The surface of the phage tail assembly protein from Pseudomonadota that this nanobody covers is mostly helical, with a hydrophobic patch bordered by acidic side chains.

Target sequence: MNQTHSQQIIAGHITVQLRQATTFNGVLRDSLTLRAPLVRDIRNAQRLTSDETEREMQLFASLAEVSVAELEGMAWRDYRRLQEAYFRLAADDDTGAGPTAPIAATAG

Starting nanobody: QVQLVESGGGSVQAGGSLRLSCAASGYTLRIYGMGWFRQAPGKEREGVAALIRIFGTTYYADSVKGRFTVSLDNAKNTVYLQMNSLKPEDTALYYCAARTFATNDALDESLYDYWGQGTQVTVSA

Structure prediction before any mutation:
């Protein structure tokens, strides 16, 4: 039996404790679990819409295996916790800016 | 909260290049996007470039497309603005800004919650 902390990554997943229980997939829940994103998850969200807020909700819905409509029913403070959890999951490689060398400093 | 520190400004001749950096510190998990804004003397502040973290989507003002590139180093919480083919019209005080919620208006300054002090870029003819 695994003990899970709401703010820690366990086996590529992070579980967010909800302050306001919310119905997902027909069940009232006091937590929501995100899996780490695959490249497919990112590409699918990008293809669906050019609206950045809608892309985010589509991505999170996919990672939590719920609907966007169900995410829209969350308390805002819980949704913000979901955003923070996503950034913890994605922190190492998610948006990729390469290192840059100082232009003038290397002339010496 | 979140603190933003710009660096890399300076003077350069037209056609030259500069790279601005903006390091974010504090509670950076709430930063959804980062942008660069500029204000020339006697003009209103305008959006230059922005990057939204989740998808890495970049946005540019028409006046800088093809010349400027915004990028992000997530490990360092640092956004960069590479400015190439600089023109005298690019002379301005450049600000880094961060936002905690996204809309499609990535270059709308009213949507940015945190601001740096600005770094001066001067491009001589």
């Amino acid at each position: 039996m695994n003990q899970t902390h709401s703010q820690q990554i366990i086996a590529g997943h992070i579980t967010v404790q909800l302050r306001q229980a919310t119905t997902f997939n027909g069940v009232l829940r006091d937590s929501l679990t995100l899996r780490a994103p695959l490249v497919r998850d990112i590409r699918n969200a990008q293809r669906l819409t050019s609206d950045e807020t809608e892309r985010e909700m589509q991505l999170f819905a996919s990672l939590a295996e719920v609907s966007v409509a169900e995410l829209e029913g969350m308390a805002w403070r819980d949704y913000r916790r979901l955003q923070e959890a996503y950034f913890r999951l994605a922190a190492d490689d998610d948006t990729g800016a390469g290192p840059t060398a100082p232009i003038a400093a290397t002339a010496g | 909260q979140v603190q933003l520190v710009e660096s890399g400004g300076g003077s350069v001749q037209a056609g030259g290049s500069l790279r601005l950096s903006c390091a974010a510190s504090g509670y950076t998990l709430r930063i959804y996007g980062m942008g660069w804004f500029r204000q020339a003397p006697g003009k209103e502040r305008e959006g230059v470039a922005a990057l939204i973290r989740i998808f890495g989507t970049t946005y540019y003002a028409d006046s800088v497309k093809g010349r400027f590139t915004v990028s992000l180093d997530n490990a360092k919480n640092t956004v960069y603005l590479q400015m190439n083919s600089l023109k005298p019209e690019d002379t301005a005080l450049y600000y880094c800004a961060a936002r905690t919620f996204a809309t499609n208006d990535a270059l709308d300054e009213s949507l940015y919650d945190y601001w740096g002090q600005g770094t001066q870029v001067t491009v001589s003819a």

All structures and binding outcomes here are computed predictions, with no experimental measurements behind them. Numbering runs sequentially along each chain rather than by an antibody scheme.

In the starting design, the first running best, binder I54 and F55 lie on the hydrophobic patch, CDR1 reaches target E56, E84 and F87, and CDR3 meets target E52, T53 and W76. Each mutant is made from the running best.

## Mutant 1: F55R and T57Q

The F55R, T57Q mutant shows reduced predicted binding. Binder F55 rests against target I42, A45, Q46, R55, E56 and L59, while binder T57 hydrogen-bonds to target E52. The mutant cannot be placed reliably, but arginine plausibly suits this partly nonpolar site poorly, especially beside target R55.

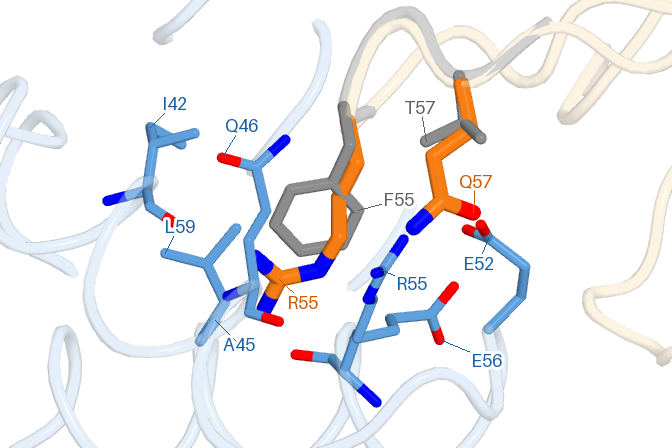
F55R and T57Q overlaid on the earlier pose near target I42, E52, R55 and L59, with old side chains gray, new ones orange and target residues blue. Only one of the repeated predictions is pictured each time, with dashes for its possible hydrogen bonds; the text goes by what most predictions agree on, which may be fewer bonds.

## Mutant 2: I52K

With I52K applied, binding is predicted to weaken. Binder I52 only grazes target E52. Lysine might seem a natural partner for that glutamate, but no dependable pose emerges, and the contacts leave the loss unexplained.

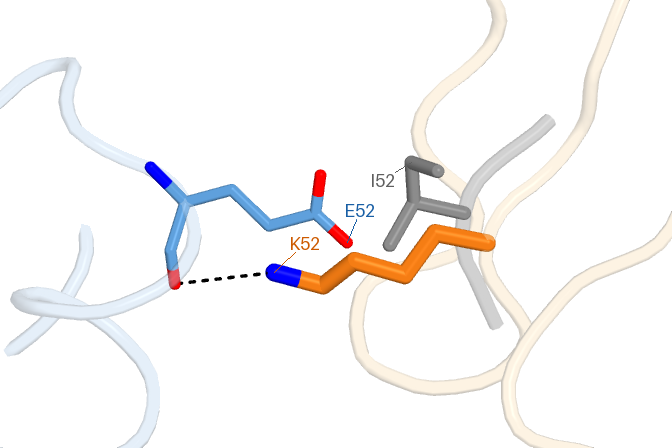
I52K beside target E52.

## Mutant 3: Y32E and F101Y

The pair Y32E and F101Y underperforms the running best in prediction. Binder Y32 hydrogen-bonds to target E56 and touches target F87, and binder F101 leans on target W76. The new arrangement is uncertain. Repulsion between the new glutamate and target E56 is plausible, though either replacement could be responsible.

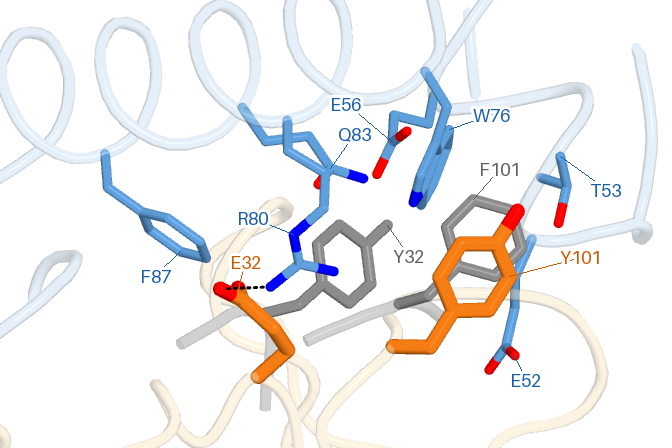
Y32E and F101Y with target E56, W76 and F87.

## Mutant 4: I31T and Y59P

With I31T and Y59P, the modelled complex seems more loosely bound. Binder I31 scarcely reaches target F87, whereas binder Y59 lies against target E52 and hydrogen-bonds to it. Proline cannot make that bond and may distort the backbone, but there is no trustworthy pose, and the two effects cannot be separated.

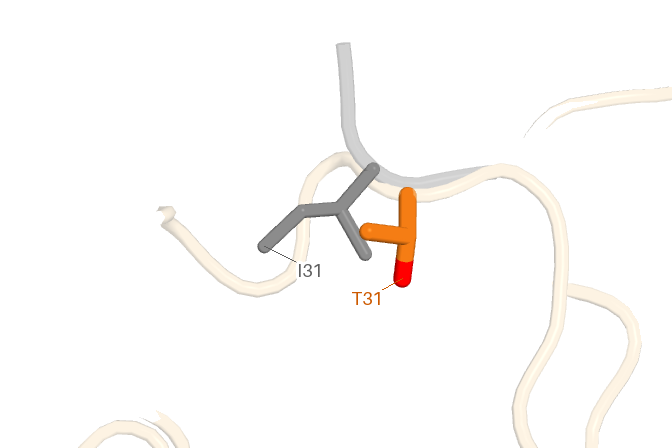
I31T, with no target residue near enough to draw.

## Mutant 5: Y59A

Given Y59A alone, the binder is expected to bind worse. Alanine lacks the ring and hydroxyl that meet target E52. Although the mutant's placement is unresolved, the result suggests that tyrosine supports either this edge of the interface or the neighbouring loop.

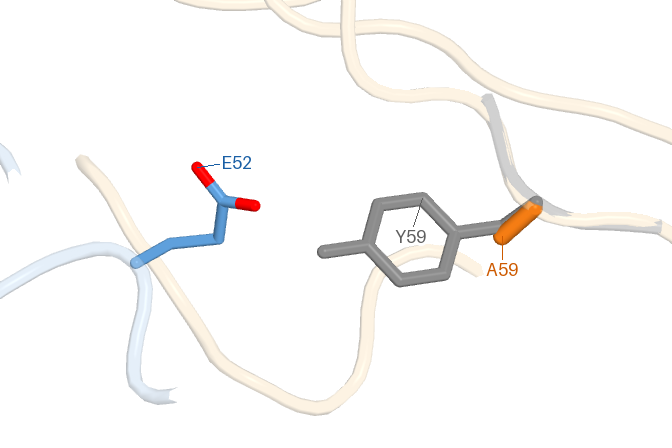
Y59A overlaid on the earlier pose beside target E52.

## Mutant 6: R30D and I31D

The R30D, I31D mutant shows weaker computed binding. Binder R30 forms a salt bridge with target E84 despite sitting near target R80, and binder I31 is marginal at target F87. No convincing pose is found. The aspartates may be repelled by target E84, and losing isoleucine may also unsettle CDR1.

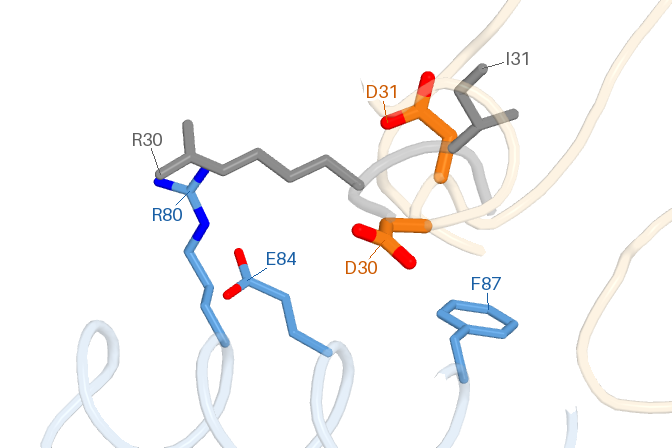
R30D and I31D overlaid on the earlier pose near target R80, E84 and F87.

## Mutant 7: I54F and T57G

With I54F and T57G applied, predicted binding falls. Binder I54 nestles among target E56, F60, Y86 and F87, where a rigid ring may be too bulky. Glycine also removes the hydroxyl that binder T57 offers target E52. Both explanations are tentative, since the mutant has no well-defined placement.

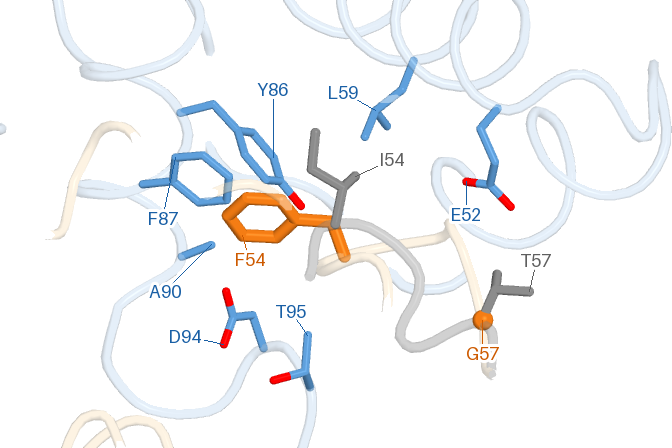
I54F and T57G overlaid on the earlier pose near target E52, L59, Y86 and F87.

## Mutant 8: R53W and I54K

Together, R53W and I54K are predicted to fall short of the running best. Binder R53 lies along target F87, and binder I54 occupies the adjoining aromatic cluster. The new contacts cannot be assigned reliably. Burying a lysine there is probably costly, and tryptophan may add crowding.

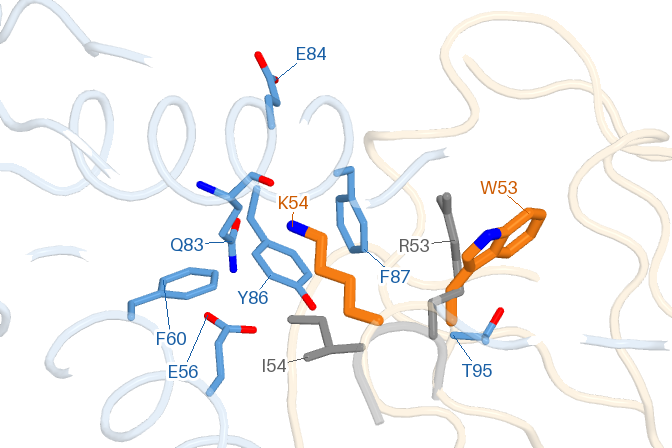
R53W and I54K overlaid on the earlier pose near target F60, Y86 and F87.

## Mutant 9: A102N

With A102N, the modelled complex seems more tightly bound. Binder A102 hydrogen-bonds to target T53 through its backbone. Asparagine instead bonds to the backbone of target E52 and fits against target E52 and T53. The pose shifts, so that the backbone of binder T100 gains a hydrogen bond to target R80 while binder Y59 loses its bond to target E52. The benefit may owe as much to this reseating as to the amide itself. A102N is carried forward.

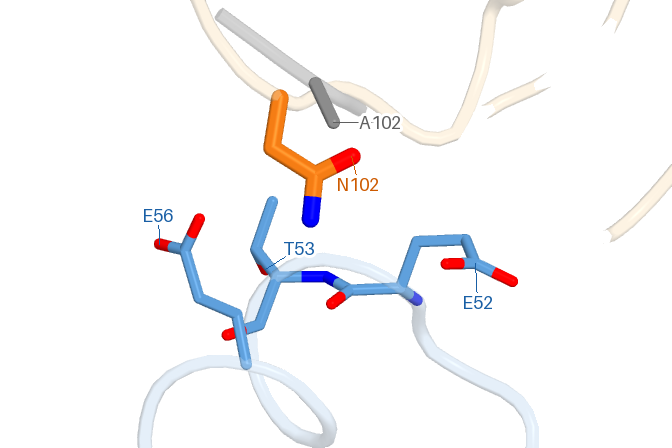
A102N with target E52, T53 and E56.

## Mutant 10: Y32R and I52E

Given Y32R and I52E, the binder is expected to bind far better. Binder Y32 hydrogen-bonds to target E56 and touches target Q83 and F87. Arginine instead forms a salt bridge with target E56 and lies against target E52. The new binder E52 contacts target E52, as the isoleucine does, despite their like charges.

As the pose shifts, binder R99 forms a salt bridge with target E52, binder F101 regains contact with target W76, and binder N102 hydrogen-bonds to target T53. Binder T57 and N102 lose their bonds to target E52. Better pairing with the target's glutamates probably contributes, though neither replacement is isolated. Both join the running best.

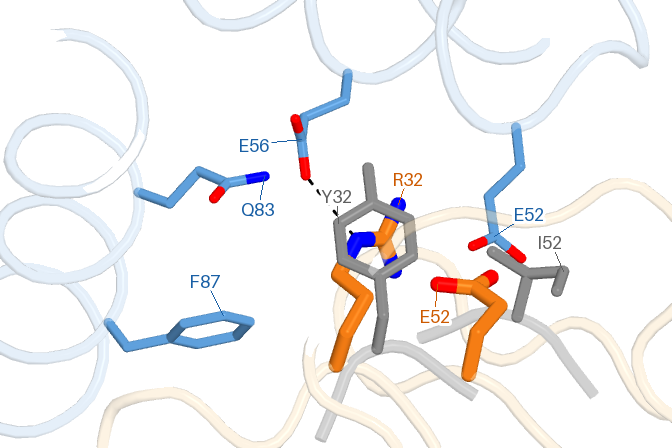
Y32R and I52E with target E52, E56, Q83 and F87.

## Mutant 11: I31N and N102A

The I31N, N102A mutant shows greatly reduced predicted binding. Alanine still touches target E52 and T53 but lacks the hydrogen bonds of binder N102 to target T53 and E56. Binder residue 31 only brushes target F87 in either form. The pose moves, parting binder Y27 from target E84 and binder F55 from target E56. This pair alone cannot show which replacement matters.

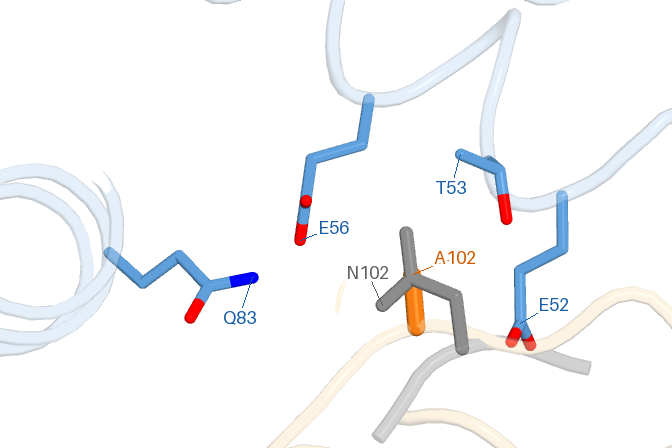
N102A with target E52, T53, E56 and Q83.

## Mutant 12: I31V and R32S

With I31V and R32S applied, computed binding drops sharply. Serine makes no lasting target contact, so the salt bridge from binder R32 to target E56 disappears. Valine, like isoleucine, hardly meets target F87. In the shifted pose, binder F55 leaves target E56 and binder N102 loses its bond to target T53. The missing charge is a likely cause, although I31V may contribute.

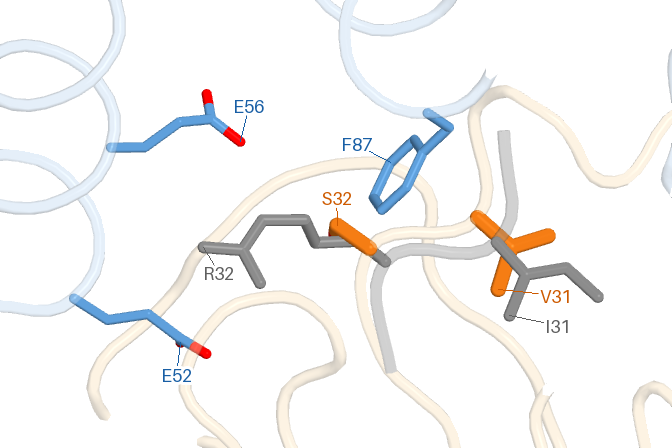
I31V and R32S with target E52, E56 and F87.

## Mutant 13: N102R

N102R roughly matches the running best in prediction and is not kept. Arginine retains contact with target E52 and T53, and trades the asparagine's hydrogen bonds for a salt bridge to target E56. It also reaches target M57 and hydrogen-bonds to target Y79. Binder I54 loses contact with target E56, which may offset the gains.

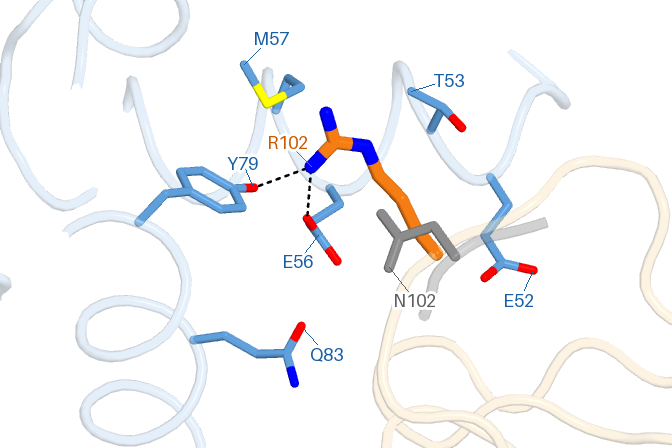
N102R with target E52, T53, E56, M57 and Y79.

## Mutant 14: R53K and F101L

With R53K and F101L, the predicted complex seems more tightly bound. The partners stay the same, with binder residue 53 against target F87 and binder residue 101 against target W76, so the contacts do not explain the gain. Both replacements are carried forward.

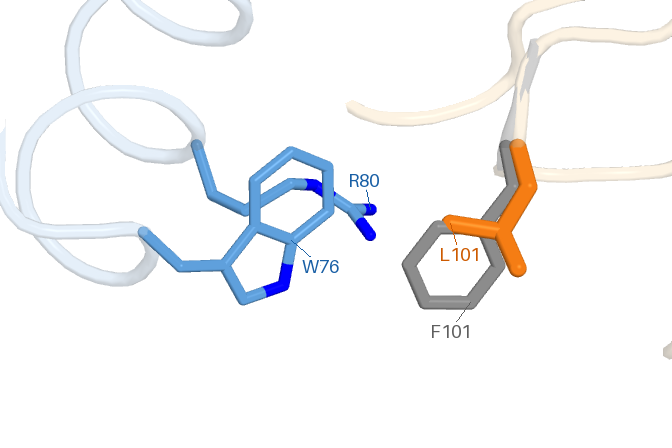
F101L with target W76 and R80.

## Mutant 15: K53R

Given K53R, the binder is expected to bind about as well, and the running best keeps its lysine. Either long side chain rests on target F87, and an added salt bridge from binder R32 to target E52 brings no evident benefit. This reversal points to F101L as the source of the preceding gain, perhaps because leucine fits target W76 better.

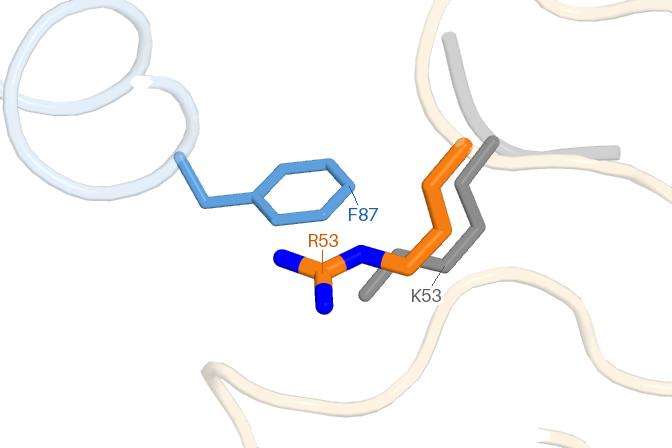
K53R beside target F87.

## Mutant 16: N102A

The N102A mutant shows essentially unchanged predicted binding and is not adopted. Alanine touches target E52 and T53 but gives up the hydrogen bonds to target T53 and E56. The pose adjusts: binder R32 gains a salt bridge to target E52 and contact with target F87, and binder Y59 recovers its bond to target E52. Meanwhile, binder L29 leaves target E84 and binder I54 leaves target E56. These changes apparently balance, making the once helpful asparagine dispensable in this background.

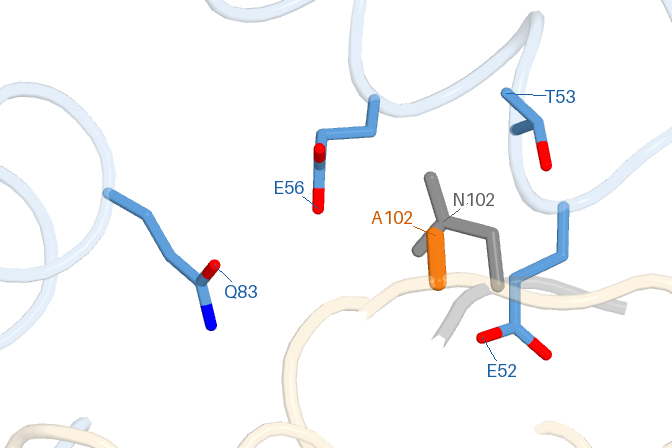
N102A near target E52, T53, E56 and Q83.

## Mutant 17: I31N and K53R

With I31N and K53R applied, binding is predicted to decline, and the running best stands. Binder residue 53 still rests on target F87 and binder residue 31 still skims it, but binder N104 no longer packs against target D51. Since K53R alone is neutral, I31N is the likely cause, in keeping with mutant 11. Its faint target contact does not explain this; isoleucine may instead help shape CDR1.

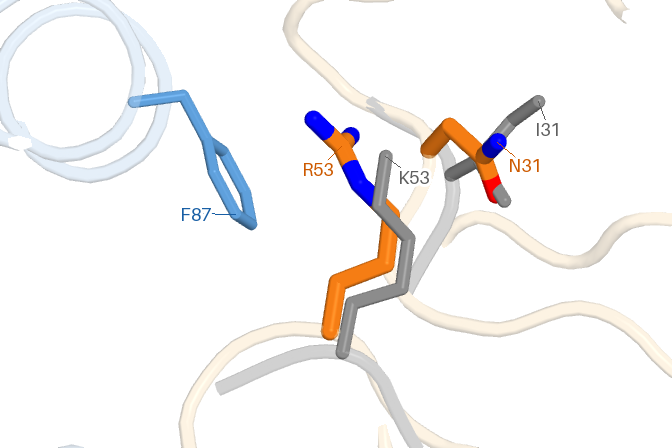
I31N and K53R beside target F87.

## What the target wants

The best design overall is mutant 14, which carries Y32R, I52E, R53K, F101L and A102N and is predicted to bind far better than the start.

Final sequence: QVQLVESGGGSVQAGGSLRLSCAASGYTLRIRGMGWFRQAPGKEREGVAALEKIFGTTYYADSVKGRFTVSLDNAKNTVYLQMNSLKPEDTALYYCAARTLNTNDALDESLYDYWGQGTQVTVSA

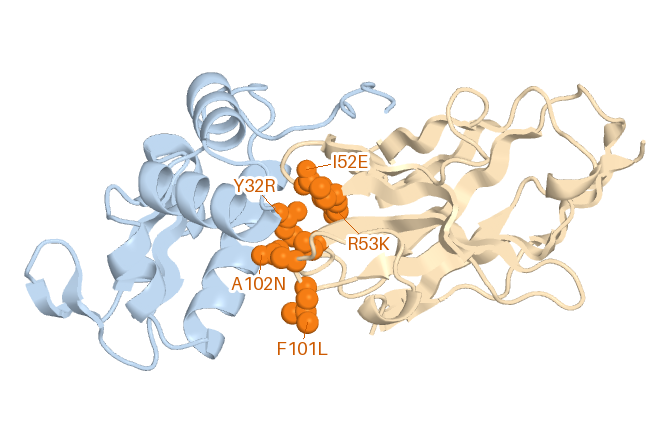
The final complex, with the target pale blue, the binder pale orange and side chains that differ from the start as orange spheres.

The predictions favor hydrophobic side chains on the target helices: binder I54 among target F60, Y86 and F87, binder F55 against target I42, A45 and L59, and binder L101 on target W76. Around them they favor positive partners for the target's glutamates, with binder R30 at target E84, binder R32 at target E56 and binder R99 at target E52. Binder Y27, L29 and N104 extend the rim.

Binder position 53 accepts lysine or arginine, and position 102 accepts asparagine, arginine or alanine in the later designs. At binder position 52, glutamate is favored in combination with R32, whereas lysine on its own is disfavored. The predictions also argue for keeping binder I31 and Y59, modest as their final contacts are. On the less direct evidence of paired replacements, they argue against charge at binder positions 54 and 55, extra bulk at 54, and acidic or short side chains in place of binder R30 and R32.